# Mutating a minibinder against FliL

The target was the flagellar protein FliL from Rhodobacterales.

Target sequence: MILAPAATIAHAHETSVLPDIAFVPLEPVTITLGEVAANIHLRFTAQLEVESARKDEVTLLVPRILDVLNGYLRAVEVSELGDPNALVRLRSQMLRRIQIVTGEGRVRDLLVTEFVLN

Starting binder sequence: MIEILDDKIIIEFKGKEYTLERVGDAFVYEHKGGLLAHFERKNHPYSKEETKEQIERQLEYLLKNQ

Predicted complex (target, then binder):
Amino acid sequence: MILAPAATIAHAHETSVLPDIAFVPLEPVTITLGEVAANIHLRFTAQLEVESARKDEVTLLVPRILDVLNGYLRAVEVSELGDPNALVRLRSQMLRRIQIVTGEGRVRDLLVTEFVLN
Amino acid sequence: MIEILDDKIIIEFKGKEYTLERVGDAFVYEHKGGLLAHFERKNHPYSKEETKEQIERQLEYLLKNQ
Repeated sequence: MILAPAATIAHAHETSVLPDIAFVPLEPVTITLGEVAANIHLRFTAQLEVESARKDEVTLLVPRILDVLNGYLRAVEVSELGDPNALVRLRSQMLRRIQIVTGEGRVRDLLVTEFVLN
Repeated sequence: MIEILDDKIIIEFKGKEYTLERVGDAFVYEHKGGLLAHFERKNHPYSKEETKEQIERQLEYLLKNQ
């Protein structure tokens, strides 16, 4: 007796090139810049773009991320905030510092949703 | 009303028109004693509605303190 059932090739699903994305909101950061008497305030609000699988671990790091951002933004020269070209560089520098703290592969992008100086 | 162009964003807010000029990947509105910046999202652009809401929120904050 010969039993040789035809092998069924399991269909491989086509892999999506777009990863599942999640967002981790950062609470608003308000910073007084320059001399206290100058009373210049920056309001900064953002979200972190992460892979869905990383959302929980990045969320645990938010207090440290906020600390790093606060330290960086407090050190920024007020004249740089009045220069639109420097504003673009600020975003890139903030993202880099976040990625240093969180490690590679956790935070994909920094989505700045409020940036107001007055 | 909001109009998103390559070099600027024009938005009507509370009966007044504001123009944000492009600087790199941001659109900037300067006002005496302040500014706001709307940063683009390159890989997954904000919708027109999302852009409007973000700029309006920032205008509210900017104008309340002026």

Every structure and binding outcome here was computed, and none was measured.

## The binder's strands and the neighbouring helix

The first variant introduced Val23Ala+Gly34Ala+Gln58Lys into the binder. Val23 had rested on target Pro84, Gly34 had grazed target Leu117 and Asn118, and helical Gln58 had lain against target Glu114 and Val116 while hydrogen-bonding to the backbone of Phe115. The mutations were predicted to make binding far worse. No reliable complex emerged, so none could be singled out, and the starting design remained the parent sequence.

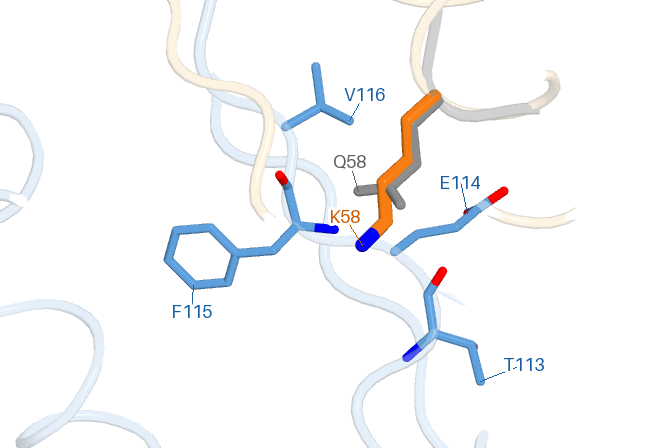
Gln58Lys laid onto the parent's pose near target Glu114, Phe115 and Val116, with the old side chain gray, the new one orange and target residues blue. In every panel, a dashed line is a polar contact in that particular model; the description keeps to bonds found in a majority of the models.

Phe39Gln replaced a binder strand's aromatic ring, which had nestled among target Leu87, Arg91, Val112 and Phe115. This variant was expected to bind less tightly than the parent sequence. Glutamine hydrogen-bonded to the backbone of target Leu110 and Val112 but gave up Leu87 and Phe115, suggesting that the polar bonds did not repay the lost hydrophobic packing.

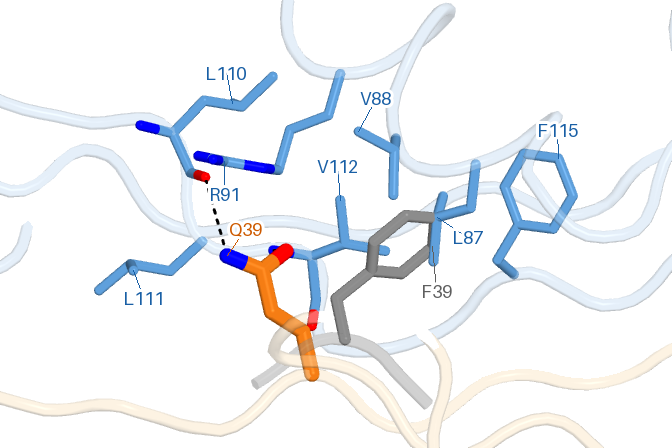
Phe39Gln among target Leu87, Arg91, Leu110, Val112 and Phe115.

Gln58Arg changed only the glutamine bonded to the backbone of target Phe115. Predicted affinity fell sharply, and the binder could not be placed with confidence. Although target Glu114 offered an opposite charge, the longer arginine probably could not reproduce the amide's fit.

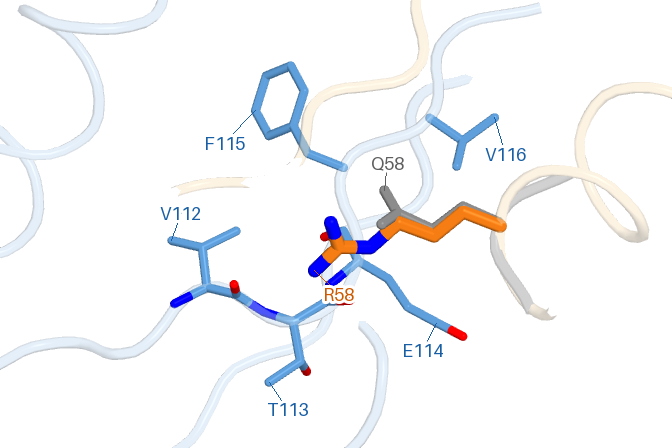
Gln58Arg laid onto the parent's pose beside target Glu114, Phe115 and Val116.

Phe39Tyr added a hydroxyl to the ring lying against target Leu87, Arg91, Val112 and Phe115. The modelled binder was neither tighter nor looser. Tyrosine kept the last three contacts and hydrogen-bonded to the Leu87 backbone, so retaining the ring apparently preserved what mattered.

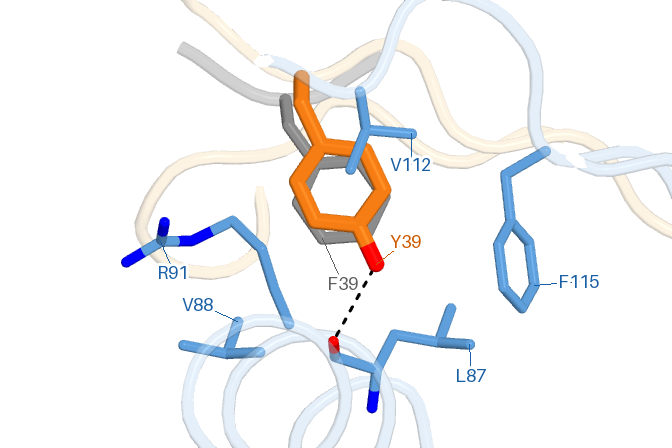
Phe39Tyr among target Leu87, Arg91, Val112 and Phe115.

Asp25Trp+Gly34Thr+Gln58Leu altered a binder loop residue touching target Val88, the glycine near target Leu117, and the glutamine bonded to target Phe115. With these mutations, FliL was predicted to find the binder a far looser partner. No dependable pose was obtained. Leucine's side chain cannot hydrogen-bond, which may have contributed, as may the added bulk at the other sites.

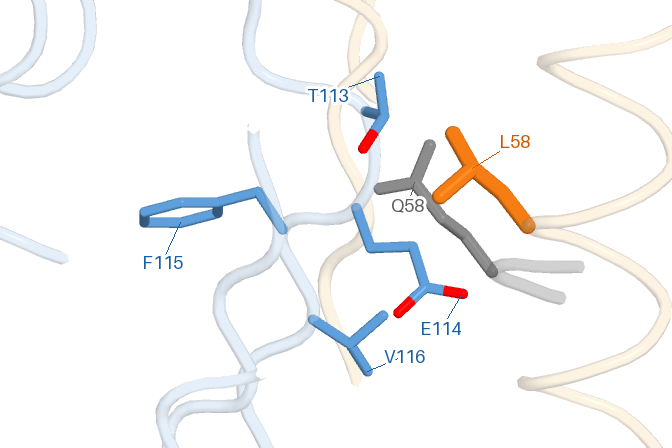
Gln58Leu beside target Thr113, Glu114, Phe115 and Val116.

Leu62Val shortened a side chain on the binder's helix that had leaned on target Val116. It made essentially no difference to predicted binding. Valine only brushed target Val116 and Asn118, but binder His31 gained a hydrogen bond to Asn118 and binder Leu35 reached target Phe115, perhaps compensating.

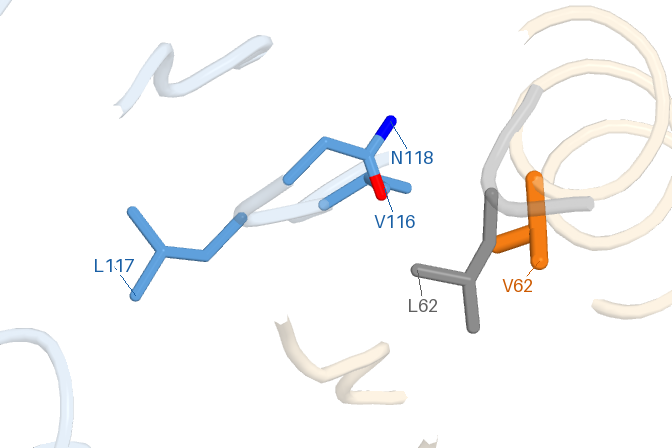
Leu62Val near target Val116, Leu117 and Asn118.

Asp25Tyr replaced the loop aspartate resting on target Val88. The variant was expected to bind about as well as the parent sequence. Tyrosine touched target Val88 and Arg91 and hydrogen-bonded to the Val88 backbone, so extra contacts alone did not guarantee a gain.

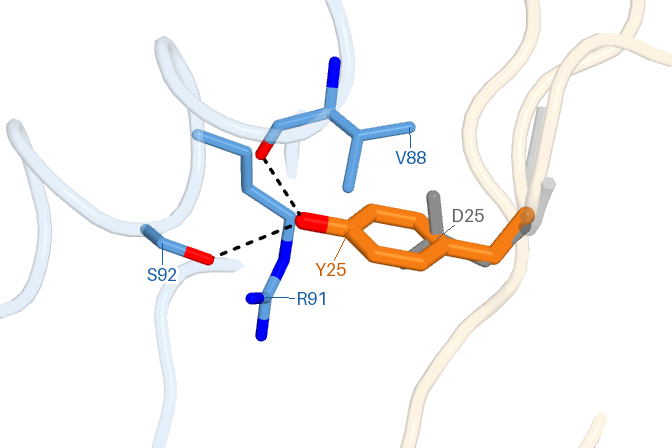
Asp25Tyr near target Val88, Arg91 and Ser92.

Phe39Tyr+Gln54Asp+Leu62Pro changed the ring beside target Phe115 and two helix residues, which had touched target Thr113 and Val116 respectively. Computed affinity worsened greatly, leaving no trustworthy pose. Since Phe39Tyr alone had been tolerated, suspicion fell on the helix mutations, particularly proline, which tends to break helices.

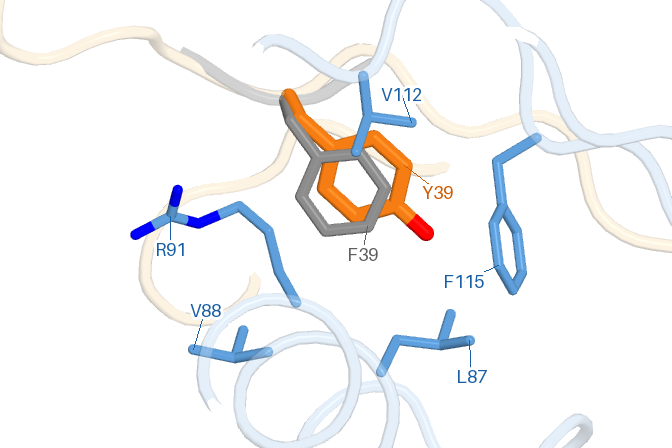
Phe39Tyr laid onto the parent's pose among target Leu87, Arg91, Val112 and Phe115.

Val23Phe enlarged the binder strand residue sitting on target Pro84. In the prediction, this made a much looser binder, with no convincing placement on FliL. A phenyl ring may have been too large for the space valine occupied.

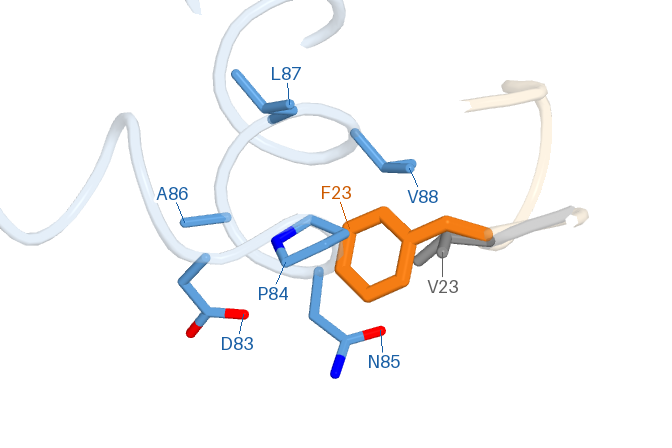
Val23Phe laid onto the parent's pose near target Asp83, Pro84 and Asn85.

## The helix beside target Arg43

Tyr61Gly removed a binder side chain that had lain against target Arg43 and Val116. FliL was predicted to find this an essentially unchanged partner. Only a hydrogen bond from the glycine backbone to target Asn118 was seen there, implying that the ring had contributed little.

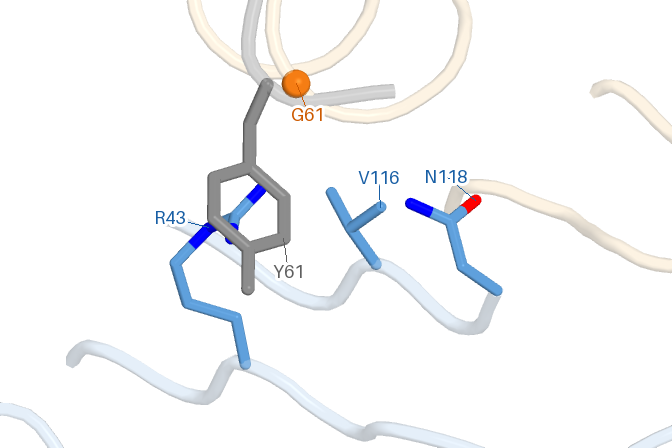
Tyr61Gly near target Arg43, Val116 and Asn118.

Tyr61Glu put an acid in place of that same ring on target Arg43 and Val116. It improved predicted binding, and the variant became the parent sequence. Glutamate kept both contacts, and its backbone bonded to target Asn118. Because glycine had made that bond without benefit, the gain more plausibly came from negative charge near Arg43, although no salt bridge appeared.

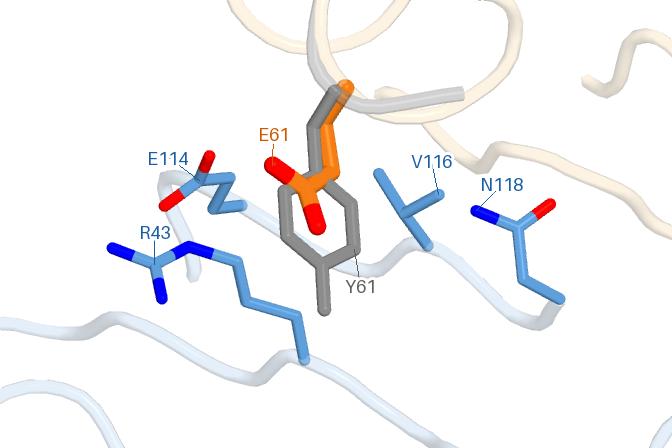
Tyr61Glu near target Arg43, Glu114, Val116 and Asn118.

Phe39Met+Glu61Ser+Leu62Thr changed the ring beside target Phe115, the new glutamate at target Arg43, and the leucine on target Val116. The variant was expected to bind far less tightly than the parent sequence. Methionine kept the ring's partners, whereas serine and threonine scarcely reached FliL. Weaker helix packing was a plausible cause, though the effects were not separated.

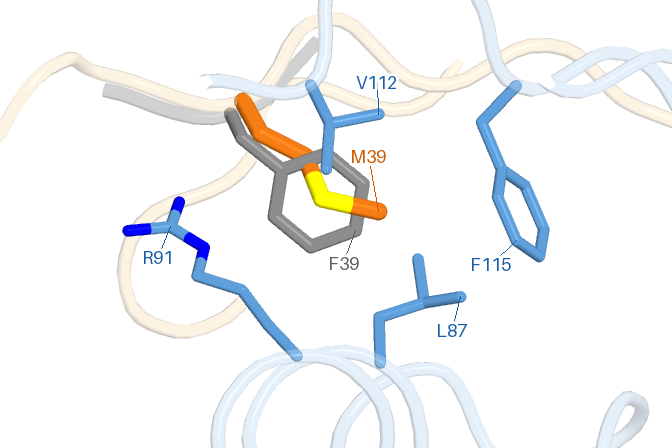
Phe39Met among target Leu87, Arg91, Val112 and Phe115.

Glu30Asn+Gln54Phe+Glu61Lys replaced binder residues that had, respectively, skimmed target Gly82, touched Thr113, and met Arg43 and Val116. Predicted affinity worsened. Asparagine made no steady contact, phenylalanine stayed on Thr113, and lysine formed a salt bridge with target Glu114 while sitting close to Arg43. Repulsion from that arginine may have outweighed the bridge, but the other mutations could have shared the blame.

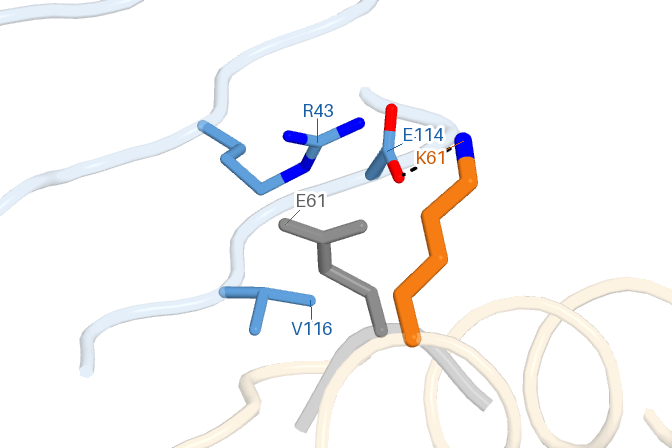
Glu61Lys near target Arg43, Glu114 and Val116.

## The paired strands

Leu35Ile+Ala37Lys+Phe39Val altered the binder strand that paired with FliL. Leu35 and Ala37 had made backbone hydrogen bonds with target Leu117 and Phe115 respectively, and all three residues had touched Phe115. The computed result was a far looser binder, with no credible pose. Lysine may have crowded a hydrophobic surface, while valine probably underfilled the ring's place.

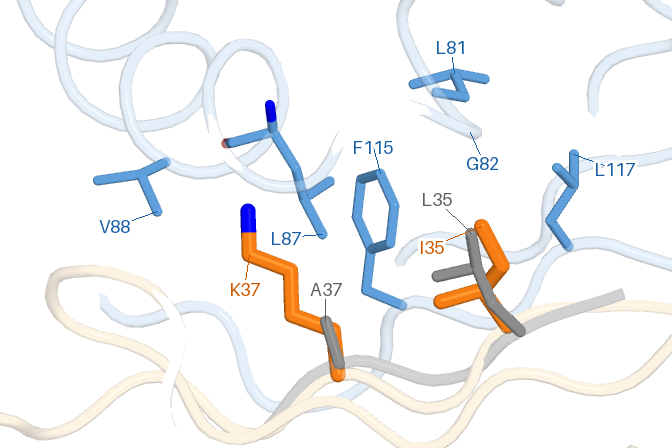
Leu35Ile and Ala37Lys laid onto the parent's pose near target Leu87, Phe115 and Leu117.

Leu35Met+His44Tyr+Gln58Val changed the leucine paired with target Leu117, a loop histidine grazing target Glu49, and the glutamine bonded to target Phe115. FliL was predicted to find this a much looser partner. Methionine kept the pairing but shifted its packing to target Asp83, Pro84 and Leu87, and tyrosine met target Ile21. Valine lost the Phe115 bond, and binder Glu61 lost its bond to target Asn118. The missing amide was a likely culprit, given the other variants at position 58.

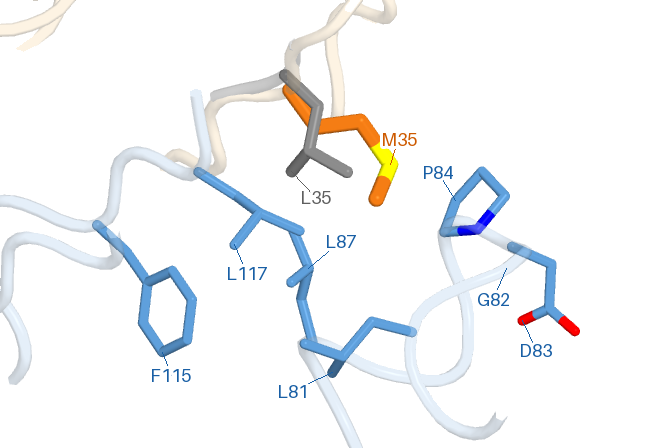
Leu35Met near target Asp83, Pro84, Leu87, Phe115 and Leu117.

## The loop and helix along the target's terminal strand

Leu36Met+Tyr46Phe+Gln54Leu changed a binder strand residue brushing target Phe115 and Val116, a loop residue skimming target Leu111 through Thr113, and the helix residue on Thr113. Together they made predicted binding better, and all were carried into the parent sequence. Methionine and phenylalanine remained peripheral, and leucine stayed on Thr113. Binder Gln58 gained a bond to the Thr113 backbone, but so had it in the weaker variant containing Gln54Phe, so the contacts left the gain unexplained.

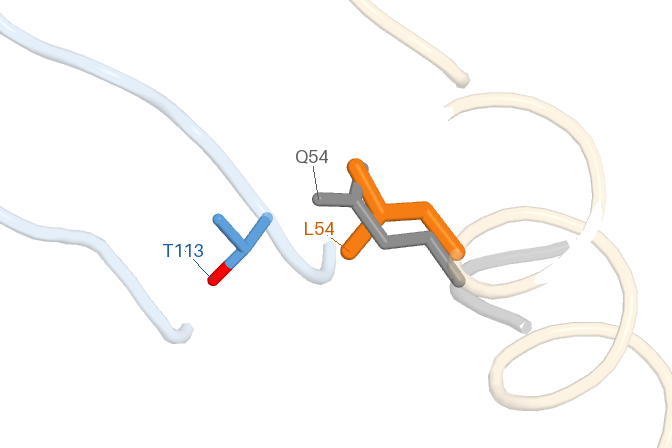
Gln54Leu beside target Thr113.

Arg41Tyr replaced a binder loop arginine that had rested on target Leu111. The variant was expected to bind more tightly, and it became the parent sequence. Tyrosine lay against target Arg91, Leu110 and Leu111 and hydrogen-bonded to the backbone of Leu110 and Val112. Elsewhere, binder Val28 and Glu30 closed onto target Pro84. The ring probably supplied both packing and polar anchoring while removing a positive charge near Arg91.

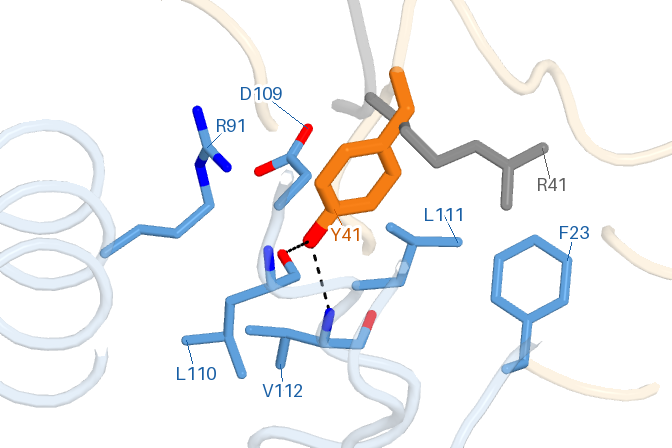
Arg41Tyr among target Arg91, Leu110, Leu111 and Val112.

Phe46Leu replaced a binder loop ring that had only grazed target Thr113. Modelled affinity declined. Leucine reached target Leu3, but binder Tyr41 lost its packing and hydrogen bond with target Leu110. The phenylalanine may therefore have helped indirectly, by shaping the loop.

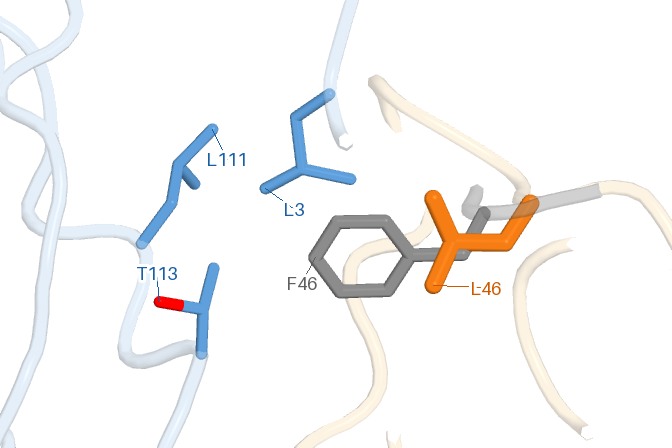
Phe46Leu near target Leu3, Leu111 and Thr113.

Leu62Gln replaced the helix leucine that touched target Val116 and bonded through its backbone to target Asn118. This was predicted to make a far looser binder than the parent sequence. Glutamine still met Val116, but the bond disappeared, as did binder contacts with target Pro84 and Leu87. Since valine had been tolerated in an earlier parent, nonpolar character probably mattered more here than size.

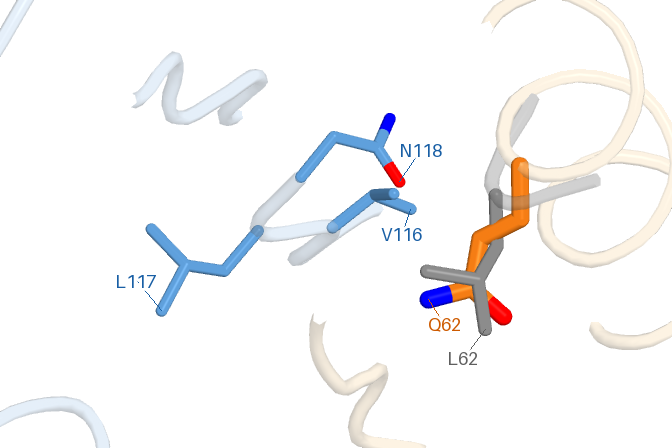
Leu62Gln near target Val116, Leu117 and Asn118.

## The whole interface

The best design carried Leu36Met+Arg41Tyr+Tyr46Phe+Gln54Leu+Tyr61Glu. It was predicted to bind far better than the start, with a confidently modelled interface.

Final binder sequence: MIEILDDKIIIEFKGKEYTLERVGDAFVYEHKGGLMAHFEYKNHPFSKEETKELIERQLEELLKNQ

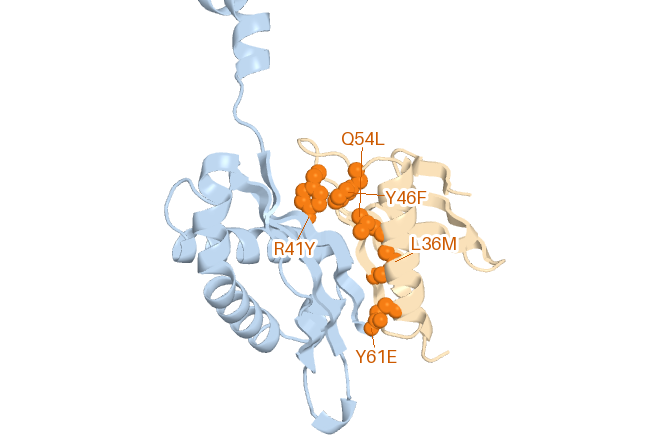
The final complex, with FliL pale blue, the binder pale orange and side chains that differ from the start as orange spheres.

The predictions favored a binder strand paired with target Phe115 and Leu117, through a small Ala37 and a hydrophobic Leu35. Beside it, they favored an aromatic ring at binder position 39 and tyrosine at 41, reaching the backbone of target Leu110 and Val112. On the binder's helix, they favored glutamine at 58 for hydrogen bonds to the target's backbone, glutamate at 61 beside target Arg43, and a nonpolar residue at 62 near target Val116. Binder Met36 and Leu54 were supported only as part of a group, while phenylalanine at 46 outperformed leucine.

The binder changes they argued against were a bulky ring at 23, glutamine at 39 or 62, and every tested replacement of Gln58. Lysine at 37 or 61 and proline at 62 also looked worth avoiding, although each was tried only alongside other mutations.